# Antibody Fv variants against a DUF2283 domain-containing protein

The target was a DUF2283 domain-containing protein from a Candidatus Bathyarchaeota archaeon.

Target (residues written without a prefix): MSKVTYDGVSDTLSILFSKKQIAYAEDHGAVIVNFDEKGKPAEIEILNASKFMGDIFAAIVKAKTGETQLEITA

Starting Fv (heavy chain H: and light chain L:, each numbered sequentially): VH: QVQLVQSGAEVKKPGASVKVSCKASGYTFAYYYISWVRQAPGQGLEWMGWIRAIKSRTSYNQKLQGRVTMTTDTSTSTAYMELRSLRSDDTAVYYCARSLTPANRSSGYWGQGTLVTVSS VL: DIVMTQSPDSLAVSLGERATINCKSSQSLAVPNGNRHPLTWYQQKPGQPPKLLIYWGSTRASGVPDRFSGSGSGTDFTLTISSLQAEDVAVYYCQSNYLSLWTFGQGTKLEIK

Here is the predicted structure of the unmutated complex.
Amino acid sequence: MSKVTYDGVSDTLSILFSKKQIAYAEDHGAVIVNFDEKGKPAEIEILNASKFMGDIFAAIVKAKTGETQLEITA
Amino acid sequence: QVQLVQSGAEVKKPGASVKVSCKASGYTFAYYYISWVRQAPGQGLEWMGWIRAIKSRTSYNQKLQGRVTMTTDTSTSTAYMELRSLRSDDTAVYYCARSLTPANRSSGYWGQGTLVTVSS
Amino acid sequence: DIVMTQSPDSLAVSLGERATINCKSSQSLAVPNGNRHPLTWYQQKPGQPPKLLIYWGSTRASGVPDRFSGSGSGTDFTLTISSLQAEDVAVYYCQSNYLSLWTFGQGTKLEIK
Repeated sequence: MSKVTYDGVSDTLSILFSKKQIAYAEDHGAVIVNFDEKGKPAEIEILNASKFMGDIFAAIVKAKTGETQLEITA
Repeated sequence: QVQLVQSGAEVKKPGASVKVSCKASGYTFAYYYISWVRQAPGQGLEWMGWIRAIKSRTSYNQKLQGRVTMTTDTSTSTAYMELRSLRSDDTAVYYCARSLTPANRSSGYWGQGTLVTVSS
Repeated sequence: DIVMTQSPDSLAVSLGERATINCKSSQSLAVPNGNRHPLTWYQQKPGQPPKLLIYWGSTRASGVPDRFSGSGSGTDFTLTISSLQAEDVAVYYCQSNYLSLWTFGQGTKLEIK
């Protein structure tokens, strides 16, 4: 079960998928993915989270109102 | 300009403690980890541990056997490393270094170093 | 614990020649999802902190000249300086970042022959 936390002082969002030890990580700009030894994500950290998530929500709202298509890279 | 400025040199007796500060500027302190690395005279680099600037998550080198405590003060963007029960072989230059994540790379930004001398 | 062993402990290379420094880890640093390795190279000159050269085994840090390259996989890694210059005289360290633990090699002193 994932746990989501937000730190308002640092504007950092954390999504915790497991408590396994972090073996390595990848940074993708403001997004950090922490992986266990098997290469499964254990935690995702999103820096500058209010802007990052705000841009995502704005794109979703625009897509639902017919203004723009949401572009998400999986 | 990213800067890490450390506290000044210290001279200590065996059995004492030392607390070295590392003041960060020029970036968002809360996004990064601070690692501490020491280097005895004429010797190589020894990792002491890292601390996440927020949430006080830490990882310590087990060889220091619980003698080290790392803390941060986000209001002053300052990291601290305290080493207790000092021995003569703790004489070294102590560095702080910034990293976004300790798991995939080390830092391009290091403090200037703090010489700690432990002598009777 | 991961032990990082460098070879040689020191070497002397003529200006303009290739310098090669080896680093061996006590266990594999291969990670799933790619052929990148949590392996870092630093350069350190006297009285200075370490300077980041290479991370992820082969990625050059910003501002590092093209003559520096990192290679290797598994347990065996190499730092290569393709054409040695006078300012490259330093001690070089490899480091594992695996399991969020930093383990340094003992260092390799590089000198001009």

All structures and binding effects were computational predictions, not experimental measurements.

## L:G57→A

The first change evaluated was L:G57→A, and the variant was predicted to bind about as tightly as the starting design. This CDR-L2 glycine had no stable contact with the target. The alanine variant could not be placed reliably, so the effect of the added methyl group was unclear. The starting design remained the incumbent.

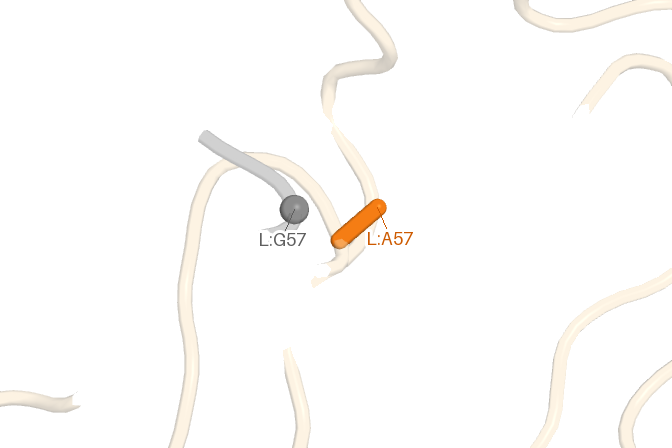
Close-up of L:G57→A, with the old residue in gray and the new in orange; target residues, blue in the close-ups, are too distant to appear here. Only one of the repeated predictions is pictured each time, with dashes for its possible hydrogen bonds; a bond that most other predictions lack is treated as absent in the text.

## H:T101→H

Under H:T101→H, predicted affinity stayed about level. The CDR-H3 threonine had rested against A25 and I32. The position of the histidine variant was uncertain, leaving it unknown how the larger ring was accommodated. The change was not retained.

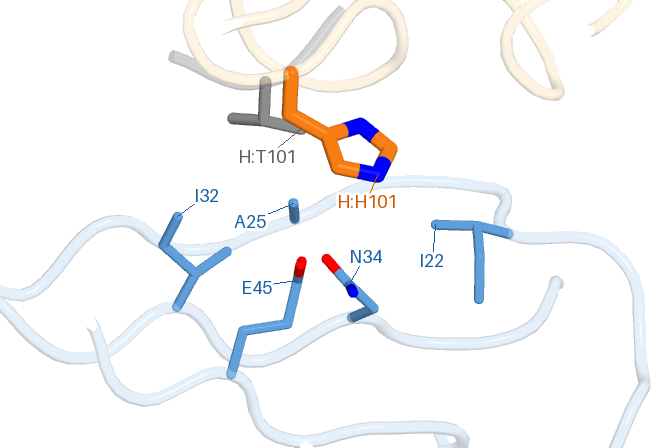
H:T101→H with target residues I22, A25, I32, N34 and E45.

## H:K55→R

In the model, H:K55→R appeared to leave the binder far better at binding the target. The CDR-H2 lysine had only grazed T5 and S14, whereas arginine hydrogen-bonded to both and formed a salt bridge with E43. Its longer reach and broad guanidinium group probably suited this polar, acidic patch.

The binder also shifted on the target. H:I54 moved from S10 to T12, H:T101 gained a hydrogen bond to D27, and H:P102 met I32, while H:A30 lost its packing with S10 and H:Y31 with N48. This variant became the incumbent.

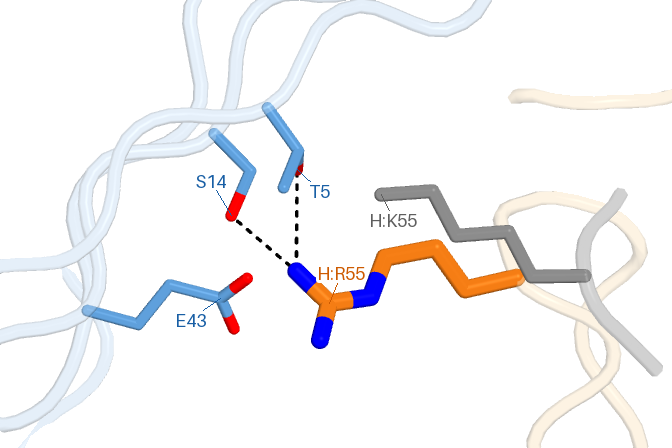
H:K55→R with target residues T5, S14 and E43.

## L:R36→Y

The next variant carried L:R36→Y and was predicted to bind much more loosely than the incumbent. In CDR-L1, a salt bridge with E26 gave way to a hydrogen bond with the A25 backbone, apparently a poor substitute for charge pairing. The H:R55 salt bridge with E43 was also among the losses. Arginine was kept.

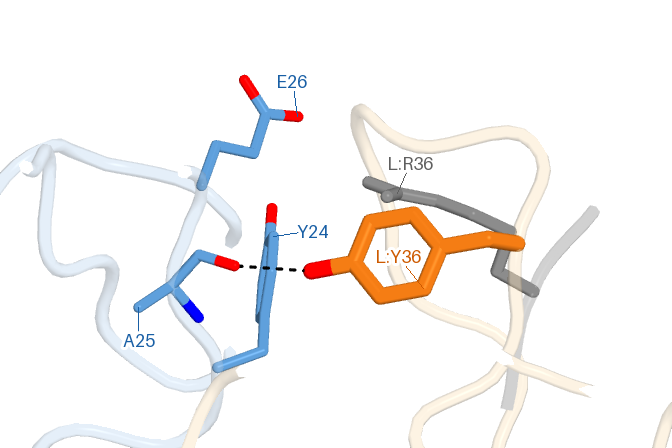
L:R36→Y with target residues Y24, A25 and E26.

## L:Y98→V

With L:Y98→V, computed affinity moved downward. The CDR-L3 tyrosine had lain against A23, which valine scarcely reached, and H:R55 lost its hydrogen bond to T5. The shorter side chain probably covered too little of the target, and the incumbent stood.

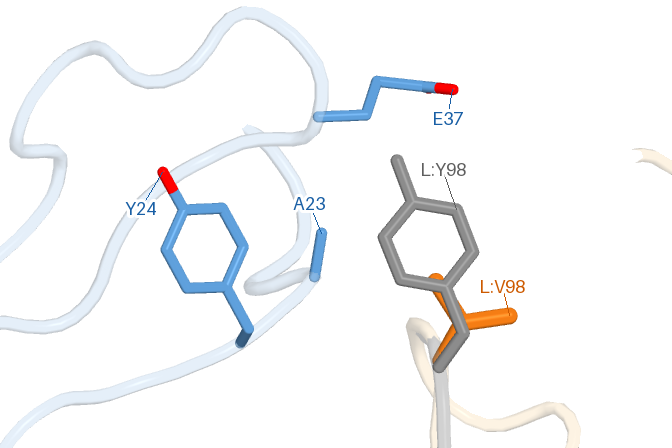
L:Y98→V with target residues A23, Y24 and E37.

## L:P32→M

Modelling suggested that L:P32→M left the binder far worse at binding. The CDR-L1 proline had fitted against Y24 and the target loop residues K38 and G39; methionine retained only Y24. A compact ring that restrains the backbone may suit this site better than a long, flexible chain. Proline was kept.

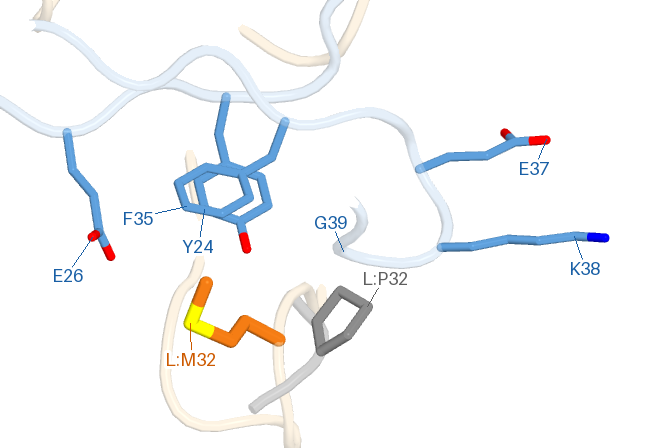
L:P32→M with target residues Y24, E26, F35, E37, K38 and G39.

## L:R36→D

Evaluation of L:R36→D gave a much looser predicted binder than the incumbent. The change replaced the salt-bridge partner of E26 with another acid. Repulsion was a plausible cause, although the variant's placement was too uncertain to show it. The change was discarded.

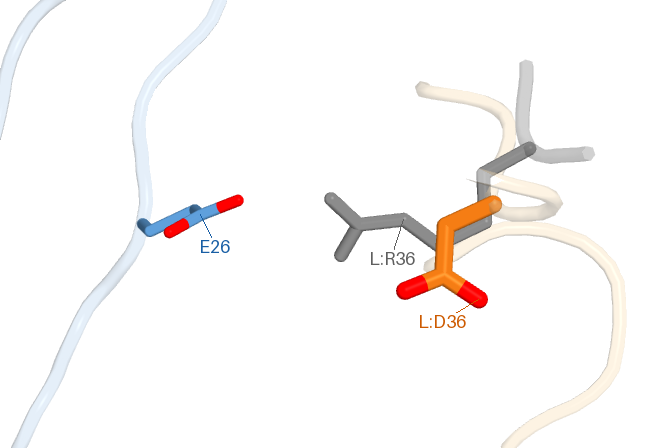
L:R36→D with target residue E26.

## H:A103→I

Under H:A103→I, predicted affinity fell. In the incumbent, this CDR-H3 alanine nestled against A25, E26, D27 and I32, with its backbone hydrogen-bonded to D27. Isoleucine kept the packing but lost that bond. The nearby H:T101 bond to D27 and H:P102 contact with I32 also disappeared, suggesting that added bulk disturbed the seating of the loop. Alanine was kept.

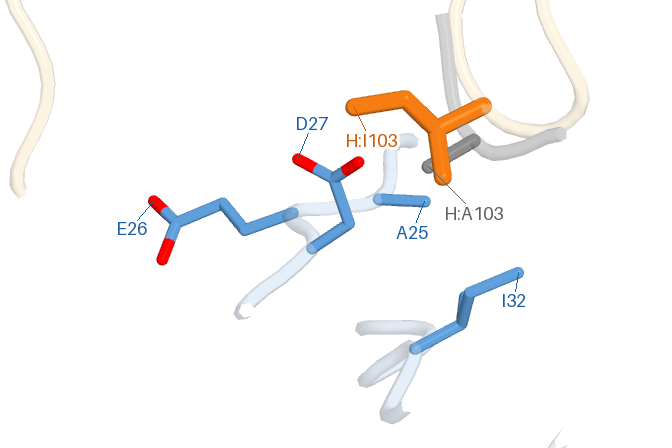
H:A103→I with target residues A25, E26, D27 and I32.

## H:R55→P

In the model, H:R55→P made the binder far worse at binding. The hydrogen bonds to T5 and S14 and the salt bridge with E43 gave way to marginal contact with E43 and E45, and H:I54 moved from T12 to D7. Proline offers neither charge nor hydrogen-bond donors, and it may also have distorted CDR-H2. The incumbent was unchanged.

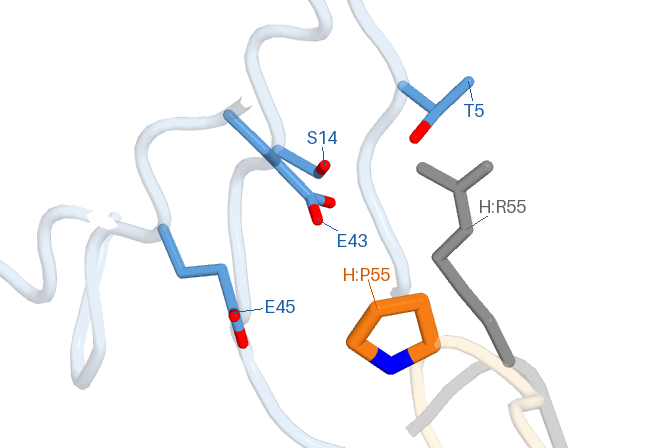
H:R55→P with target residues T5, S14, E43 and E45.

## L:W56→T

The variant carrying L:W56→T was predicted to be a much looser binder. The CDR-L2 tryptophan had leaned on Y24, whereas threonine made no lasting target contact. It was probably too small to replace the broad indole surface, and the change was dropped.

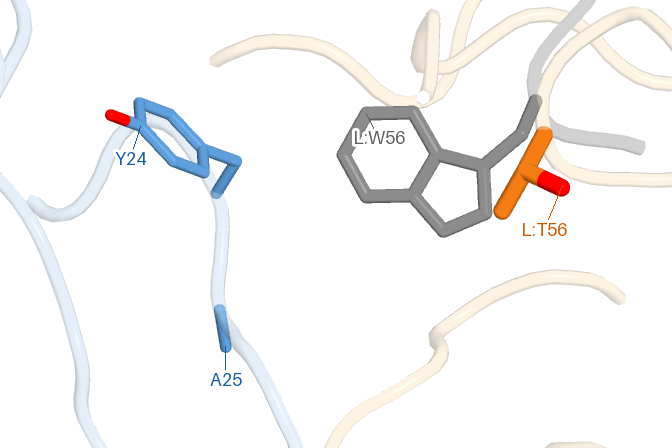
L:W56→T with target residues Y24 and A25.

## L:R36→K

With L:R36→K, expected affinity declined. Lysine preserved the positive charge but did not hold E26 or any other target residue, and H:R55 lost its bridge to E43. The predicted penalty was smaller than for tyrosine or aspartate, suggesting that charge helped but that the bridge to E26 also needed the reach and geometry of arginine. The incumbent stood.

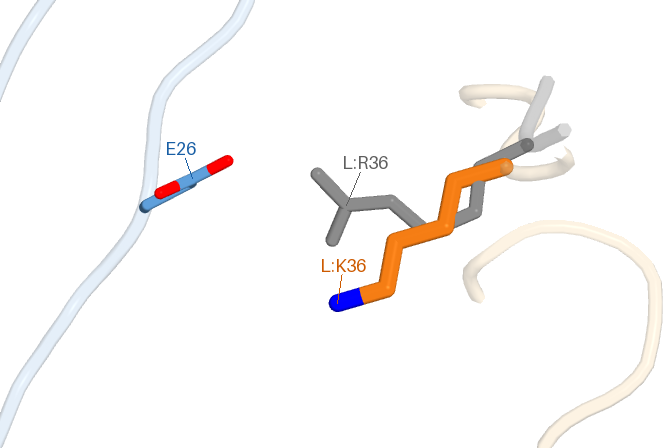
L:R36→K with target residue E26.

## L:L99→W

As modelled, L:L99→W left the binder far worse at binding. Like the CDR-L3 leucine, tryptophan contacted Q21, A23 and E37 and made a main-chain hydrogen bond with A23; it also reached I22. However, the binder shifted, H:R55 lost its bonds to S14 and E43, and H:T101 lost its bond to D27. The larger ring seemed to gain local contact at the expense of the heavy-chain fit. Leucine was kept.

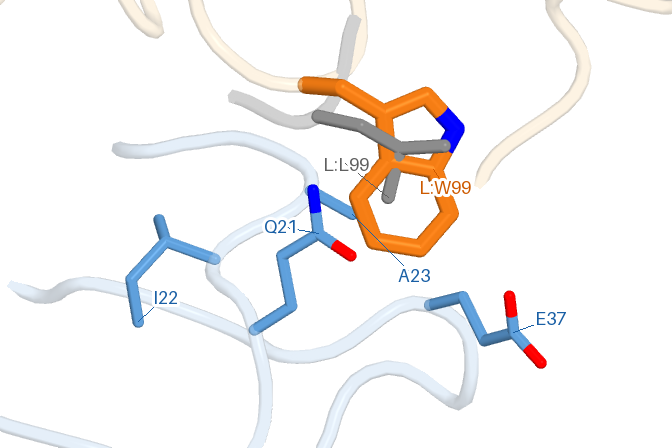
L:L99→W with target residues Q21, I22, A23 and E37.

## L:Y98→F

When L:Y98→F was evaluated, the variant was predicted to bind about as tightly as the incumbent. Phenylalanine kept the A23 contact and added E37, although H:R55 lost its bond to T5 and L:P32 its packing with Y24. Together with the valine result, this suggested that the ring mattered more than the hydroxyl. The change was not carried forward.

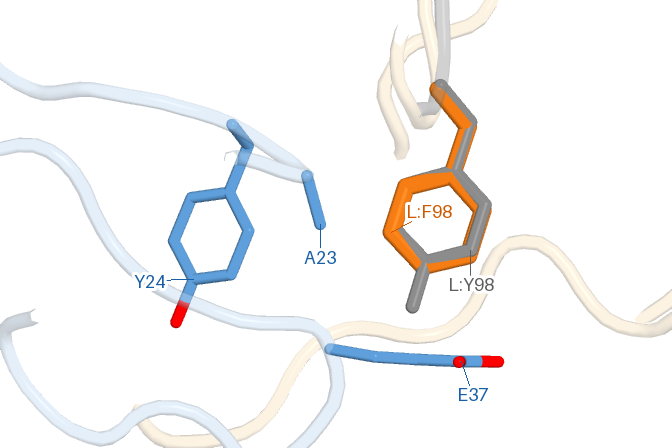
L:Y98→F with target residues A23, Y24 and E37.

## H:A103→T

Under H:A103→T, computed affinity decreased. Threonine still touched A25, D27 and I32, but the E26 contact and the backbone bond to D27 were lost, as was H:P102 packing with I32. Polar threonine and nonpolar isoleucine both branch at the β-carbon, so their shared result pointed to crowding rather than polarity. Alanine again stayed.

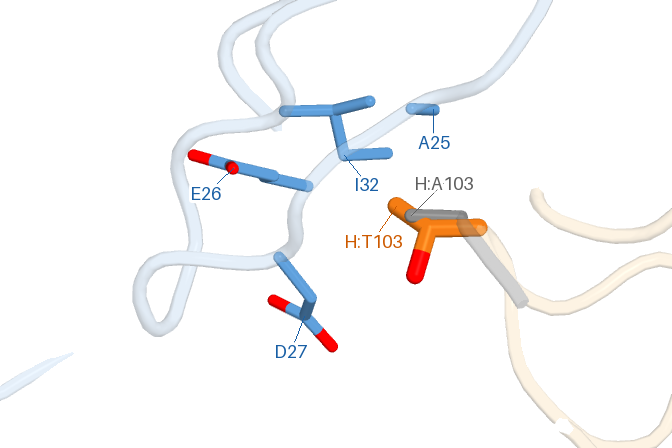
H:A103→T with target residues A25, E26, D27 and I32.

## L:W56→F

In the model, L:W56→F appeared to make binding far weaker. Although aromatic, phenylalanine did not maintain the contact with Y24. Elsewhere, H:R55 lost its bonds to S14 and E43, and L:S100 its bond to Q21. Given the similar result with threonine, the full span of the indole was probably needed to reach Y24. Tryptophan was kept.

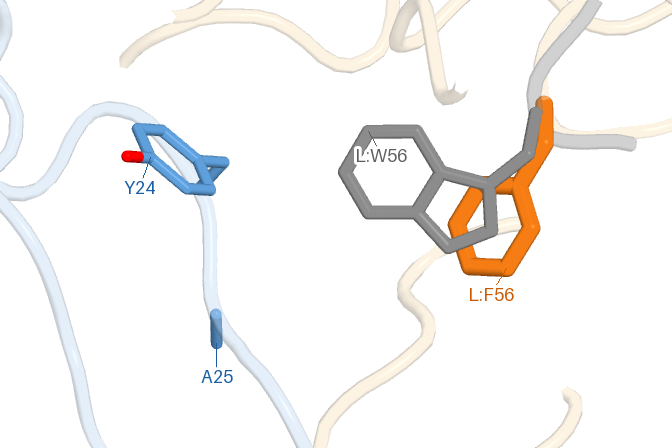
L:W56→F with target residues Y24 and A25.

## H:Y31→W

The change H:Y31→W produced a looser predicted binder than the incumbent. The CDR-H1 tyrosine had contacted L47 and hydrogen-bonded to the N48 backbone. Tryptophan lay against both residues but bonded to the S10 backbone instead. The binder shifted, and H:R55 lost its bonds to T5, S14 and E43, which a new salt bridge between H:R105 and D27 apparently did not offset. The change was not retained.

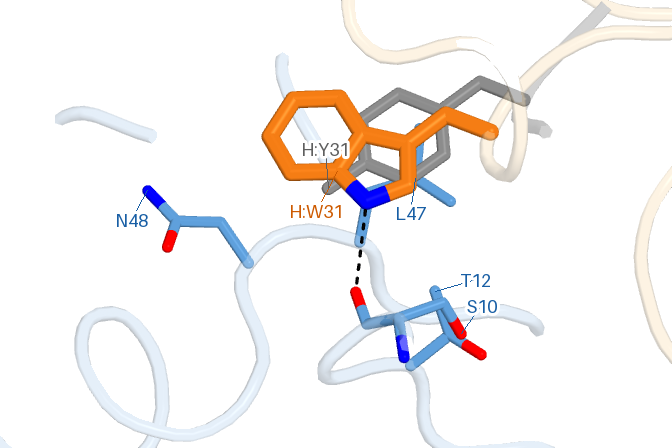
H:Y31→W with target residues S10, T12, L47 and N48.

## L:S100→D

With L:S100→D, predicted affinity moved upward. The CDR-L3 serine had touched and hydrogen-bonded to Q21. Aspartate preserved both interactions and added a hydrogen bond to Q21 through its own backbone; a carboxylate is also a good acceptor for a glutamine amide. H:Y31 gained contact with S10, and L:N33 a hydrogen bond to Y24. H:R55 lost its bonds to T5 and S14 but kept E43, suggesting that the salt bridge was its more important interaction. This variant became the incumbent.

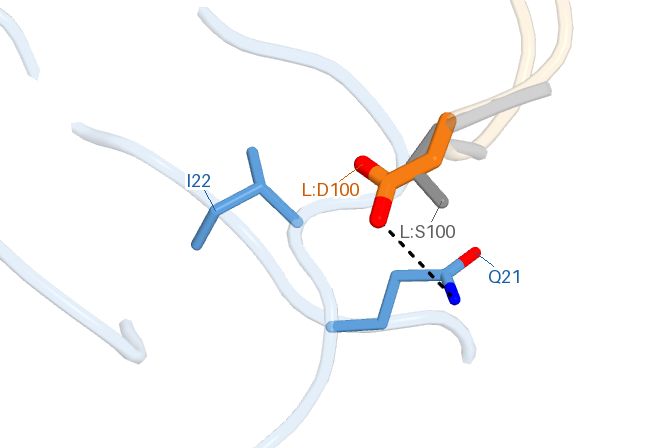
L:S100→D with target residues Q21 and I22.

## Final design

The best design combined H:K55→R and L:S100→D. It was predicted to bind far better than the starting Fv, with moderate confidence in the modelled interface.

Final sequence: VH: QVQLVQSGAEVKKPGASVKVSCKASGYTFAYYYISWVRQAPGQGLEWMGWIRAIRSRTSYNQKLQGRVTMTTDTSTSTAYMELRSLRSDDTAVYYCARSLTPANRSSGYWGQGTLVTVSS VL: DIVMTQSPDSLAVSLGERATINCKSSQSLAVPNGNRHPLTWYQQKPGQPPKLLIYWGSTRASGVPDRFSGSGSGTDFTLTISSLQAEDVAVYYCQSNYLDLWTFGQGTKLEIK

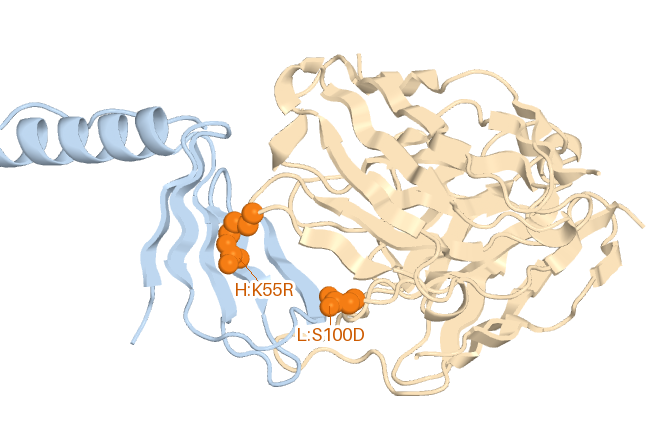
The final complex, with the target in pale blue, the binder in pale orange and side chains that differ from the start as orange spheres.

## What the predictions favored

The predictions favored arginine opposite the target's exposed glutamates: H:R55 at E43 and L:R36 at E26, with lysine inferior at both. H:R57 and H:R52, which were not varied, also paired with E43 and E45, respectively.

Around Y24, the preferred residues were a large indole at L:W56 and a compact proline at L:P32. Along Q21 to A23, the models favored an aromatic ring (tyrosine or phenylalanine) at L:98, leucine over tryptophan at L:99, and aspartate over serine at L:100. Small H:A103 suited the close approach to D27 and I32, and H:Y31 was preferred to tryptophan beside L47 and N48.

The changes to avoid were loss of those arginines, smaller side chains at L:56 or L:98, methionine at L:32, branching at H:103, and extra bulk at L:99 or H:31. A larger side chain could add a local contact yet lower predicted affinity, apparently by unsettling polar interactions elsewhere in the interface.